# Side-chain swaps in a nanobody against a bacterial NERD domain-containing protein

The nanobody covered a target surface of helices, strands and loops, where hydrophobic side chains lay among asparagines and arginines. Every structure and binding outcome here came from computation, with nothing measured.

Target sequence: MKVQADGFEFEFPGALDAFIFDDKVAASPRFHGLSHAMKAVDLVVELPADTLFIEVKDFHAPDDYDFRSVLPGDERNVRRQRLNHLRDVLVHKFRDTWLYRWAEREAETPDKPVRYLCLLTLDNGLLGVVNKELRRSLPLQPAGPRWQRPLGQSCVVLNPQRWSTAFPAWTLRRA

Starting nanobody: DVQLQASGGGSVQAGGSLRLSCVASQNLNSDYILGWYRQVPGSQRERVALIFDESTLYAGSVEGRFTISRDNAKNSIYLQMNNLKPEDSAVYYCRAAGKGDYWGQGTQVTVSS

Predicted complex (target, then binder):
């Protein structure tokens, strides 16, 4: 199955379904109907054993991803603020998509593990920082006696080169 | 060129544990994706576990039972395999993918019921 998001074309051979989840066209059969306060990942892919939530963010220019492009004297604070904002966006997209997918499933449909993939066009150094922050912030492992189930099984942040290395069967190219 | 030497395979009964090791001939920087793959005769090689930066990625069938780790000082990666099942029987290969794509020679894991 082929699907496009944020200037990339993906191919998922063996997928049961692959579709744009953040489809804002109200007449679309895939329109999610979420309120302005909720966020959504770009793609959902249904595999035989797993569900993938895929977020794509293409940083087209150096300033799009340069957490250090700031006024003199404020560099570290603005860099930290930009990282925190990106983290919060990625967390909210996962969490809100999860809630919507939970709410739309029929009660008798078995749950599949959800895996979160973030395709970011950042260099490897910046990816490492985002990976660490996102893994600390996502509710992958429950804690405490009232929180019994994880919301997702894994989270991985990749750039296009690392995607191709990790998932050679899932082809990726710019559209 | 990087050479990878895999070891630690063997035979165990279901429910047992094994630890695979893979030693690189030279220092691998953080740009390499390191991992373990497995193959049964007649099938394609499948991804088991990857490690890169601060991230790990597991196949669904092994998550919660297998743990990948690395020791940069020893140029090594490891796969701790717990609660082994007969379907885990395969040849396990380590891989380093970065500036080049390098594979270990494989180590056999056999899990009997």
């Amino acid at each position: 199955m082929k699907v496009q998001a944020d200037g990339f074309e993906f191919e998922f051979p063996g997928a049961l379904d692959a579709f744009i989840f953040d489809d804002k066209v109200a007449a679309s059969p895939r329109f999610h109907g979420l309120s302005h306060a909720m966020k959504a990942v770009d793609l959902v892919v249904e595999l035989p054993a797993d569900t993938l939530f895929i977020e794509v963010k293409d940083f087209h220019a150096p300033d799009d991803y340069d957490f250090r492009s700031v006024l003199p004297g404020d560099e570290r604070n603005v860099r930290r603020q930009r990282l925190n904002h990106l983290r919060d966006v990625l967390v909210h997209k996962f969490r809100d998509t999860w809630l919507y997918r939970w709410a739309e499933r029929e009660a008798e449909t078995p749950d599949k593990p959800v895996r979160y993939l973030c395709l970011l066009t950042l260099d490897n150094g910046l990816l490492g920082v985002v990976n660490k922050e996102l893994r600390r912030s996502l509710p992958l492992q429950p804690a405490g006696p009232r929180w019994q189930r994880p919301l997702g099984q894994s989270c991985v942040v990749l750039n296009p080169q690392r995607w191709s290395t990790a998932f050679p069967a899932w082809t990726l190219r710019r559209a | 060129d990087v050479q990878l030497q895999a070891s630690g395979g063997g035979s165990v009964q279901a429910g047992g544990s094994l630890r695979l090791s893979c030693v690189a001939s030279q220092n691998l920087n953080s740009d390499y994706i390191l991992g373990w793959y497995r193959q049964v005769p007649g099938s394609q090689r499948e991804r088991v576990a990857l490690i890169f930066d601060e991230s790990t990625l597991y196949a669904g069938s092994v998550e919660g039972r297998f743990t990948i780790s690395r020791d940069n000082a020893k140029n090594s990666i490891y796969l701790q395999m717990n609660n082994l099942k007969p379907e885990d029987s395969a040849v396990y290969y380590c891989r380093a993918a970065g500036k080049g794509d390098y594979w270990g020679q494989g180590t056999q894991v056999t899990v009997s019921s």

Numbering ran sequentially along each chain, without an antibody scheme. A script chose the swaps, all in the nanobody, and each variant was made from and compared with the running best, initially the starting design.

## 1. D31->K

D31->K in CDR1 was predicted to impair binding. The aspartate had hydrogen-bonded to target N124, whereas the lysine variant had no reliable pose. A positive charge may have been unwelcome near target R162.

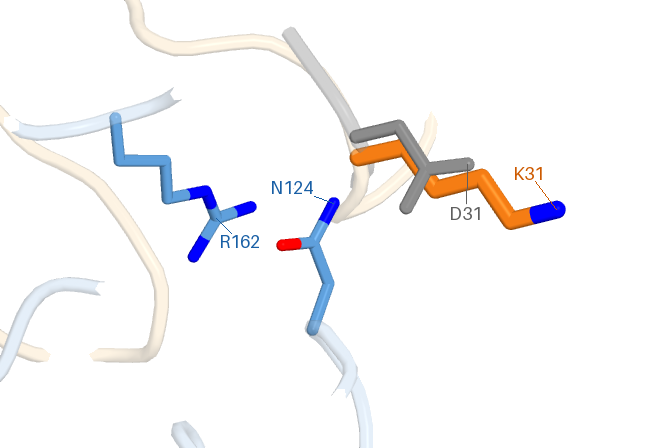
D31->K with target N124 and R162; close-ups show old side chains in gray, new ones in orange and target residues in blue. Each close-up shows one of several predicted models, with close polar atoms joined by dashes; the description keeps to bonds found in a majority of the models.

## 2. F52->W

F52->W in CDR2 left predicted binding essentially unchanged and was not kept. Tryptophan retained phenylalanine's packing against target V156, L158 and R162, and its added hydrogen bond to the target V157 backbone brought no evident benefit.

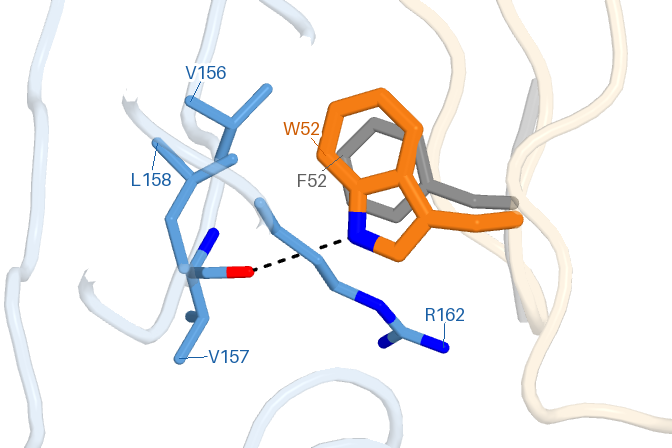
F52->W with target V156, V157, L158 and R162.

## 3. S55->I

S55->I in CDR2 was predicted to improve binding and became the running best. Serine's hydrogen bond to target N131 gave way to packing against target L127, G128 and N131. In this pose, covering the helix face apparently outweighed the polar contact.

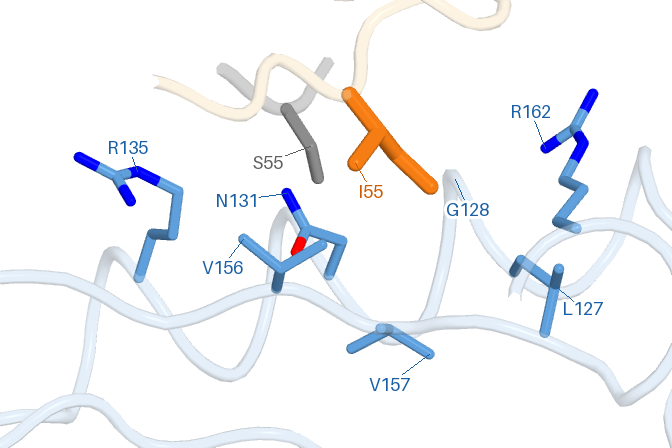
S55->I with target L127, G128, N131, V156 and neighbors.

## 4. L57->A

L57->A in CDR2 was predicted to destabilize the complex severely. Leucine had rested on target V156 and F167, and no dependable pose remained without it. Alanine was probably too short to cover this hydrophobic patch.

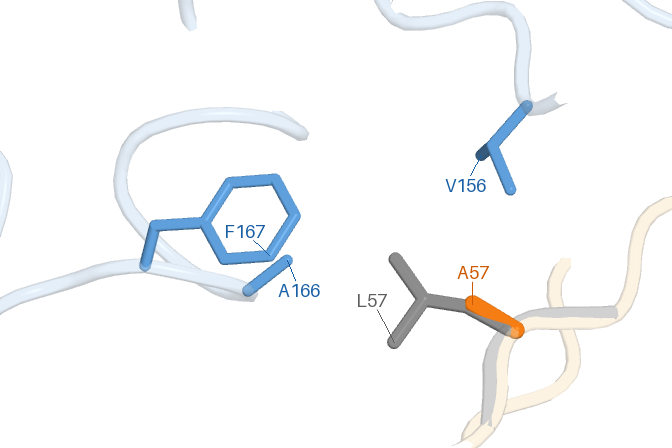
L57->A laid onto the earlier pose, with target V156, A166 and F167.

## 5. L50->E/I55->P/R95->F

With L50->E/I55->P/R95->F, the nanobody was predicted to bind far worse and could not be placed confidently. In CDR2, L50 had packed against target A166 and I55 against the N131 helix, while CDR3's R95 had grazed target T165. A buried carboxylate or a proline-constrained loop could have been responsible, but neither was tested alone.

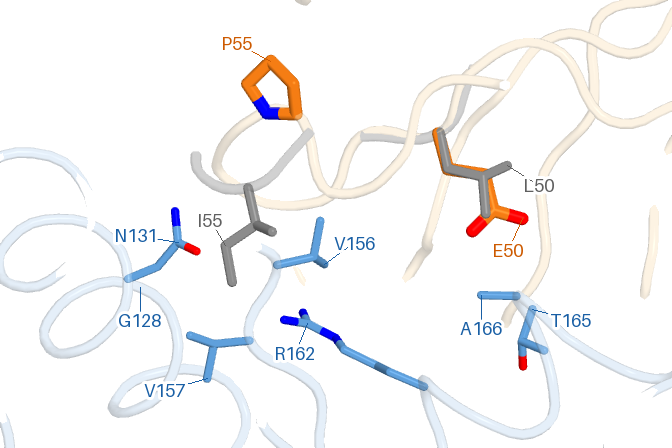
I55->P and L50->E laid onto the earlier pose, with target G128, N131, A166 and neighbors.

## 6. I33->V/D53->L/I55->S

I33->V/D53->L/I55->S was predicted to impair binding greatly, leaving no credible pose. CDR1's I33 had leaned on target R162 and T165, and CDR2's D53 had formed a salt bridge with that arginine. Shortening one and neutralizing the other may have compounded the loss of I55's helix packing.

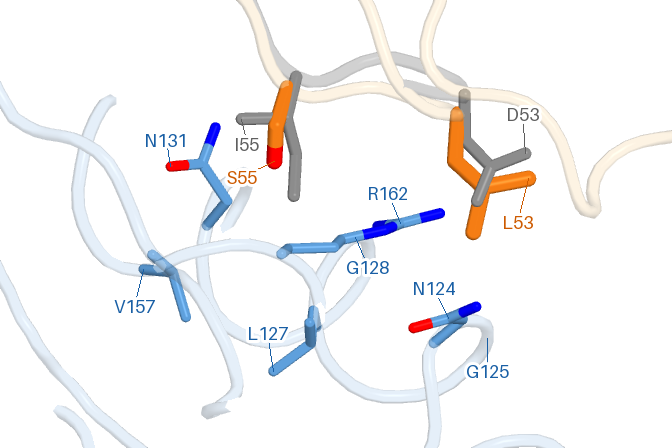
I55->S and D53->L laid onto the earlier pose, with target L127, N131, R162 and neighbors.

## 7. Y58->D

Y58->D in CDR2 was predicted to destabilize the complex. Like tyrosine, aspartate only brushed target R115, while framework E63 lost its salt bridge to that arginine and its packing against target Q153. The new charge thus seemed to find no compensating partnership.

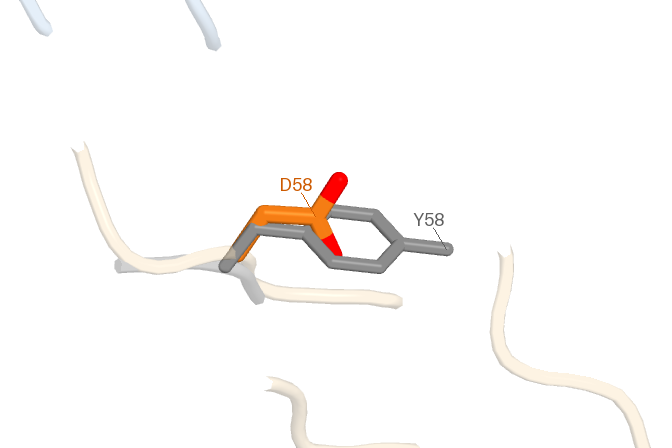
Y58->D, with no target residue close enough to draw.

## 8. D31->N/F52->W/L57->M

The D31->N/F52->W/L57->M variant was predicted to bind much worse, and its placement was uncertain. The swaps altered the residues contacting target N124, L158/R162 and V156/F167, respectively. Tryptophan had been tolerated earlier, casting suspicion on the other swaps or the combination.

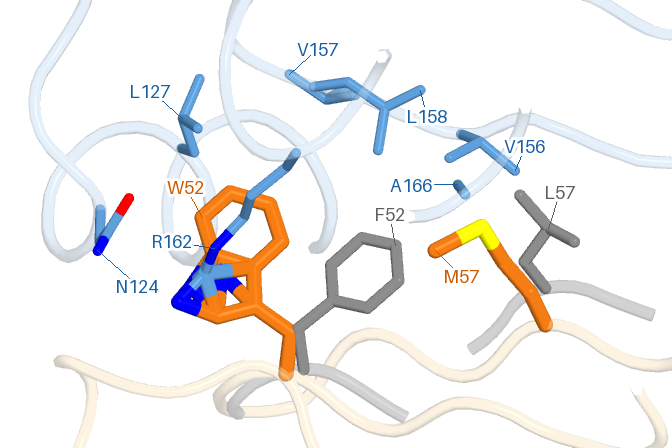
F52->W and L57->M with target V156, L158, R162 and neighbors.

## 9. F52->I/L57->M/Y58->D

F52->I/L57->M/Y58->D was predicted to stabilize the complex and became the running best. The pose shifted: I52 packed against target V156 and L158, leaving R162, and flexible M57 reached target L117 and S154 while retaining F167. D58 now engaged target R115 through a salt bridge and a backbone hydrogen bond. Elsewhere, D31 traded target N124 for a backbone hydrogen bond to R162, and I55 left target L127.

Because D58 had fared poorly alone and M57 had appeared in an unfavorable combination, the gain probably depended on the swaps fitting the new pose together.

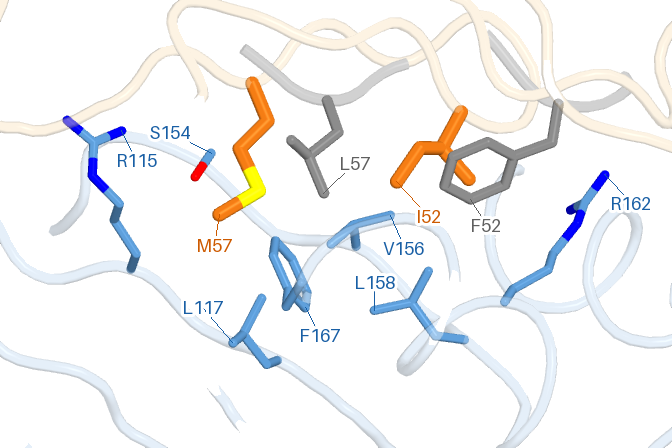
F52->I and L57->M with target L117, S154, V156, L158, F167 and neighbors.

## 10. A59->G

A59->G in CDR2 was predicted to weaken binding. Both residues made only marginal contact with target R115, so the contacts offered no explanation. Glycine might have loosened the backbone beside D58.

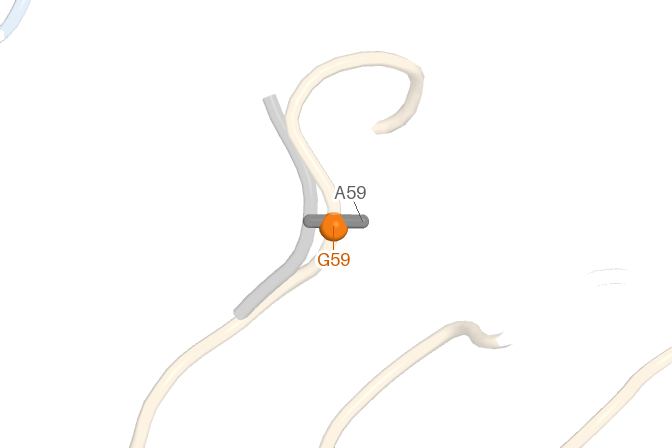
A59->G, with no target residue within drawing range.

## 11. I33->R/D53->L/E54->D

A large predicted loss of binding followed I33->R/D53->L/E54->D, with no trustworthy pose. I33 had packed against target R162 and T165, D53 had engaged target N131 and R162, and CDR2's E54 had skimmed target R135. Adding an arginine near R162 while removing its acidic partner plausibly caused repulsion.

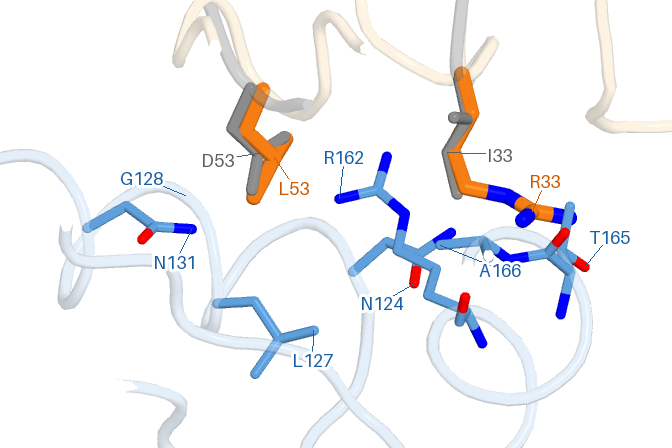
I33->R and D53->L laid onto the earlier pose, with target N131, R162, T165 and neighbors.

## 12. I52->N/M57->L

I52->N/M57->L was predicted to destabilize the complex strongly. I52 had covered target V156 and L158, and M57 target L117, S154 and F167; the variant had no convincing pose. Polar asparagine on a hydrophobic patch was the likelier cause, although leucine may also have suited the shifted pose poorly.

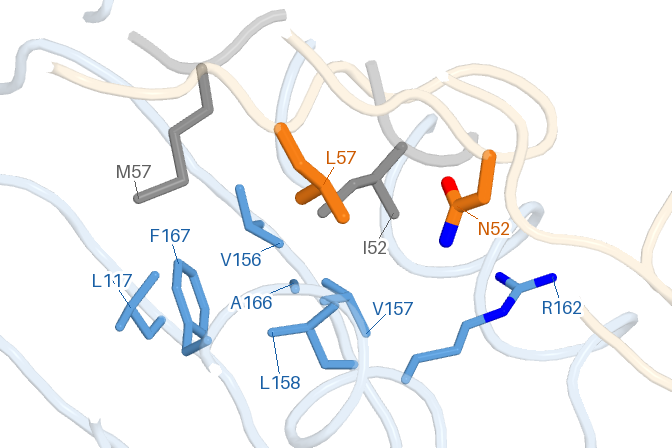
M57->L and I52->N with target L117, V156, L158, F167 and neighbors.

## 13. Y32->R/T56->S

Y32->R/T56->S made little difference to predicted binding and was not retained. In CDR1, R32 packed against target R162, which tyrosine had only grazed, but brought like charges together. CDR2 position 56 stayed peripheral to target S154. A new hydrogen bond from nanobody Y37 to the target A166 backbone may have offset D31's lost bond to R162.

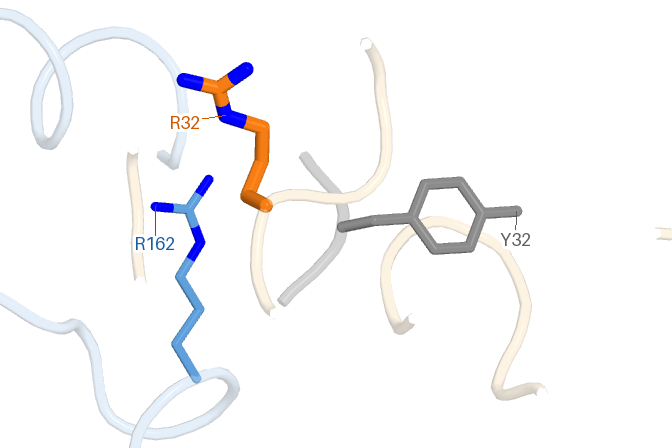
Y32->R with target R162.

## 14. Y32->R/I33->V/I55->V

Y32->R/I33->V/I55->V was predicted to bind worse. R32 again approached target R162, V33 kept target T165 but exchanged R162 for A166, and V55 added target V156 to its N131 contact. Since R32 had been tolerated in variant 13, the shorter valines were plausible contributors.

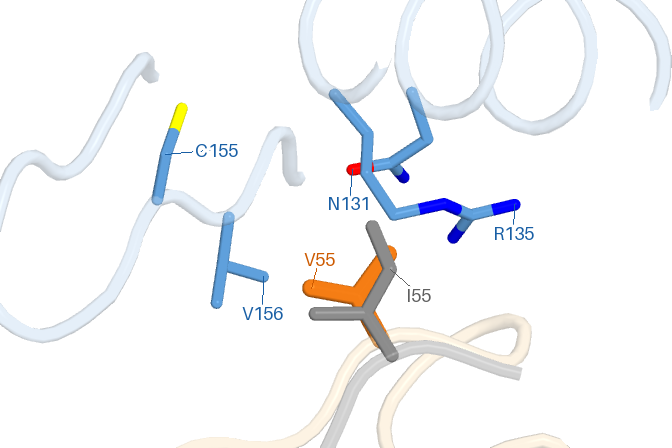
I55->V with target N131, R135, C155 and V156.

## 15. I55->S/G98->H

I55->S/G98->H was predicted to improve binding and became the running best. Serine hydrogen-bonded to target N131 where isoleucine had packed, and CDR3's H98 lightly touched target N124 where glycine had lacked steady contact. D31 regained its bond to N124, and I33 and L50 extended to target A166 and F167, although D53 lost target N131 and R162.

Isoleucine's earlier advantage may have faded once the shifted pose took it off target L127, but neither swap could be credited alone.

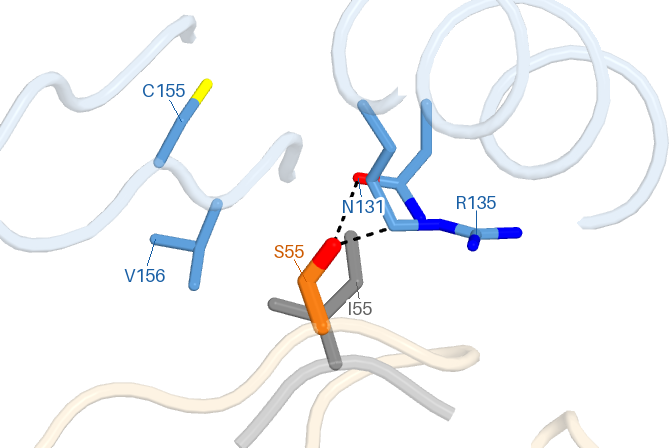
I55->S with target N131, R135, C155 and V156.

## 16. D58->K/A97->L

D58->K/A97->L was predicted to impair binding sharply. Lysine lost aspartate's salt bridge and backbone hydrogen bond to target R115, though E63 paired with that arginine again. In CDR3, L97 packed against target T165, which alanine had merely skirted. Charge reversal was the likelier culprit, but was not isolated.

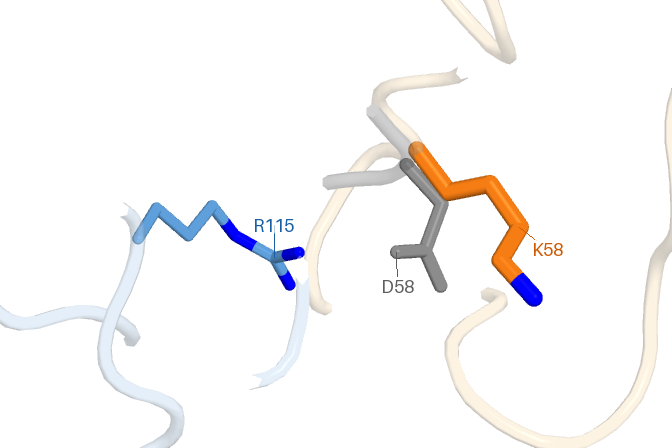
D58->K with target R115.

## 17. D31->F

With D31->F, the nanobody was predicted to bind worse. Aspartate's hydrogen bonds to target N124 and R162 disappeared, and phenylalanine found no lasting contact. Nanobody S30 and I33 also lost R162, which D53's restored salt bridge apparently could not make up for.

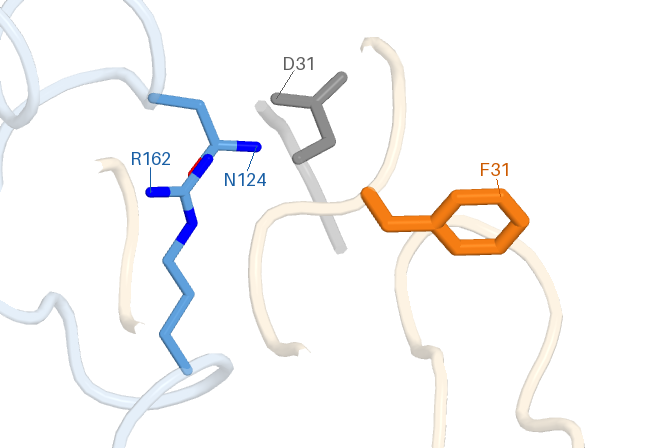
D31->F with target N124 and R162.

## 18. M57->H

M57->H was roughly neutral for predicted binding and was not adopted. Histidine kept methionine's packing against target R115, V156 and F167 but lost L117 and S154. Hydrogen bonds from D31 to target N124 and from G60 to target D50 also lapsed. Covering V156 and F167 appeared sufficient here.

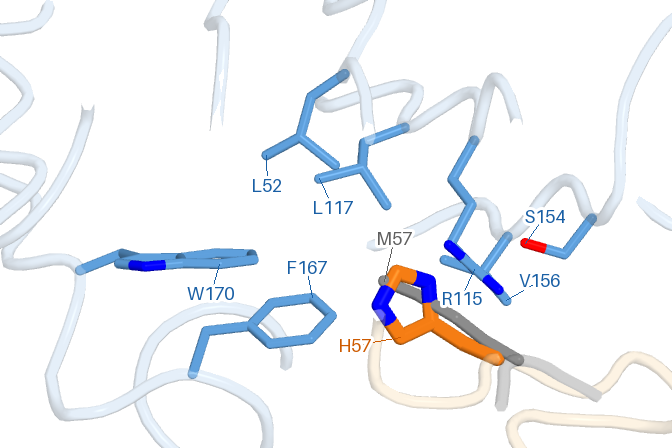
M57->H with target R115, L117, S154, V156, F167 and neighbors.

## Final design and target preferences

Variant 15 was the overall best and was predicted to bind far better than the starting nanobody, with a confidently modelled interface. It carried F52->I/L57->M/Y58->D/G98->H, with position 55 back at serine.

Final nanobody: DVQLQASGGGSVQAGGSLRLSCVASQNLNSDYILGWYRQVPGSQRERVALIIDESTMDAGSVEGRFTISRDNAKNSIYLQMNNLKPEDSAVYYCRAAHKGDYWGQGTQVTVSS

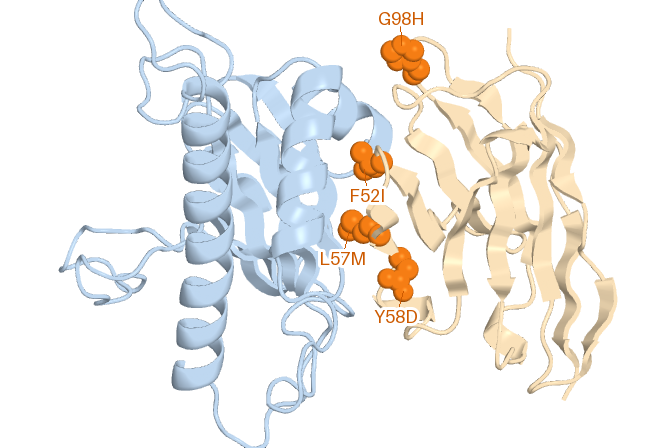
The final complex, with the target pale blue, the nanobody pale orange and side chains differing from the start as orange spheres.

The predictions favored hydrophobic coverage of target V156, L158, A166 and F167 by nanobody L50, I52 and a sizeable residue at 57, either methionine or histidine. Nanobody I33 packed against target R162, T165 and A166, while R47 lay against target F167 and W170 and R95 bonded to the T165 backbone.

Around this core, they favored aspartate at 31, beside target N124 and R162, and at 58, facing target R115, the latter only alongside the swaps at 52 and 57. Nanobody E54 paired with target R135. Position 55 suited isoleucine in the early pose and serine, bonded to target N131, in the final combination.

Single swaps argued against lysine or phenylalanine at 31, alanine at 57 and glycine at 59. Combined swaps suggested, less firmly, avoiding polar residues at 50 and 52, valine or arginine at 33, leucine at 53 and lysine at 58.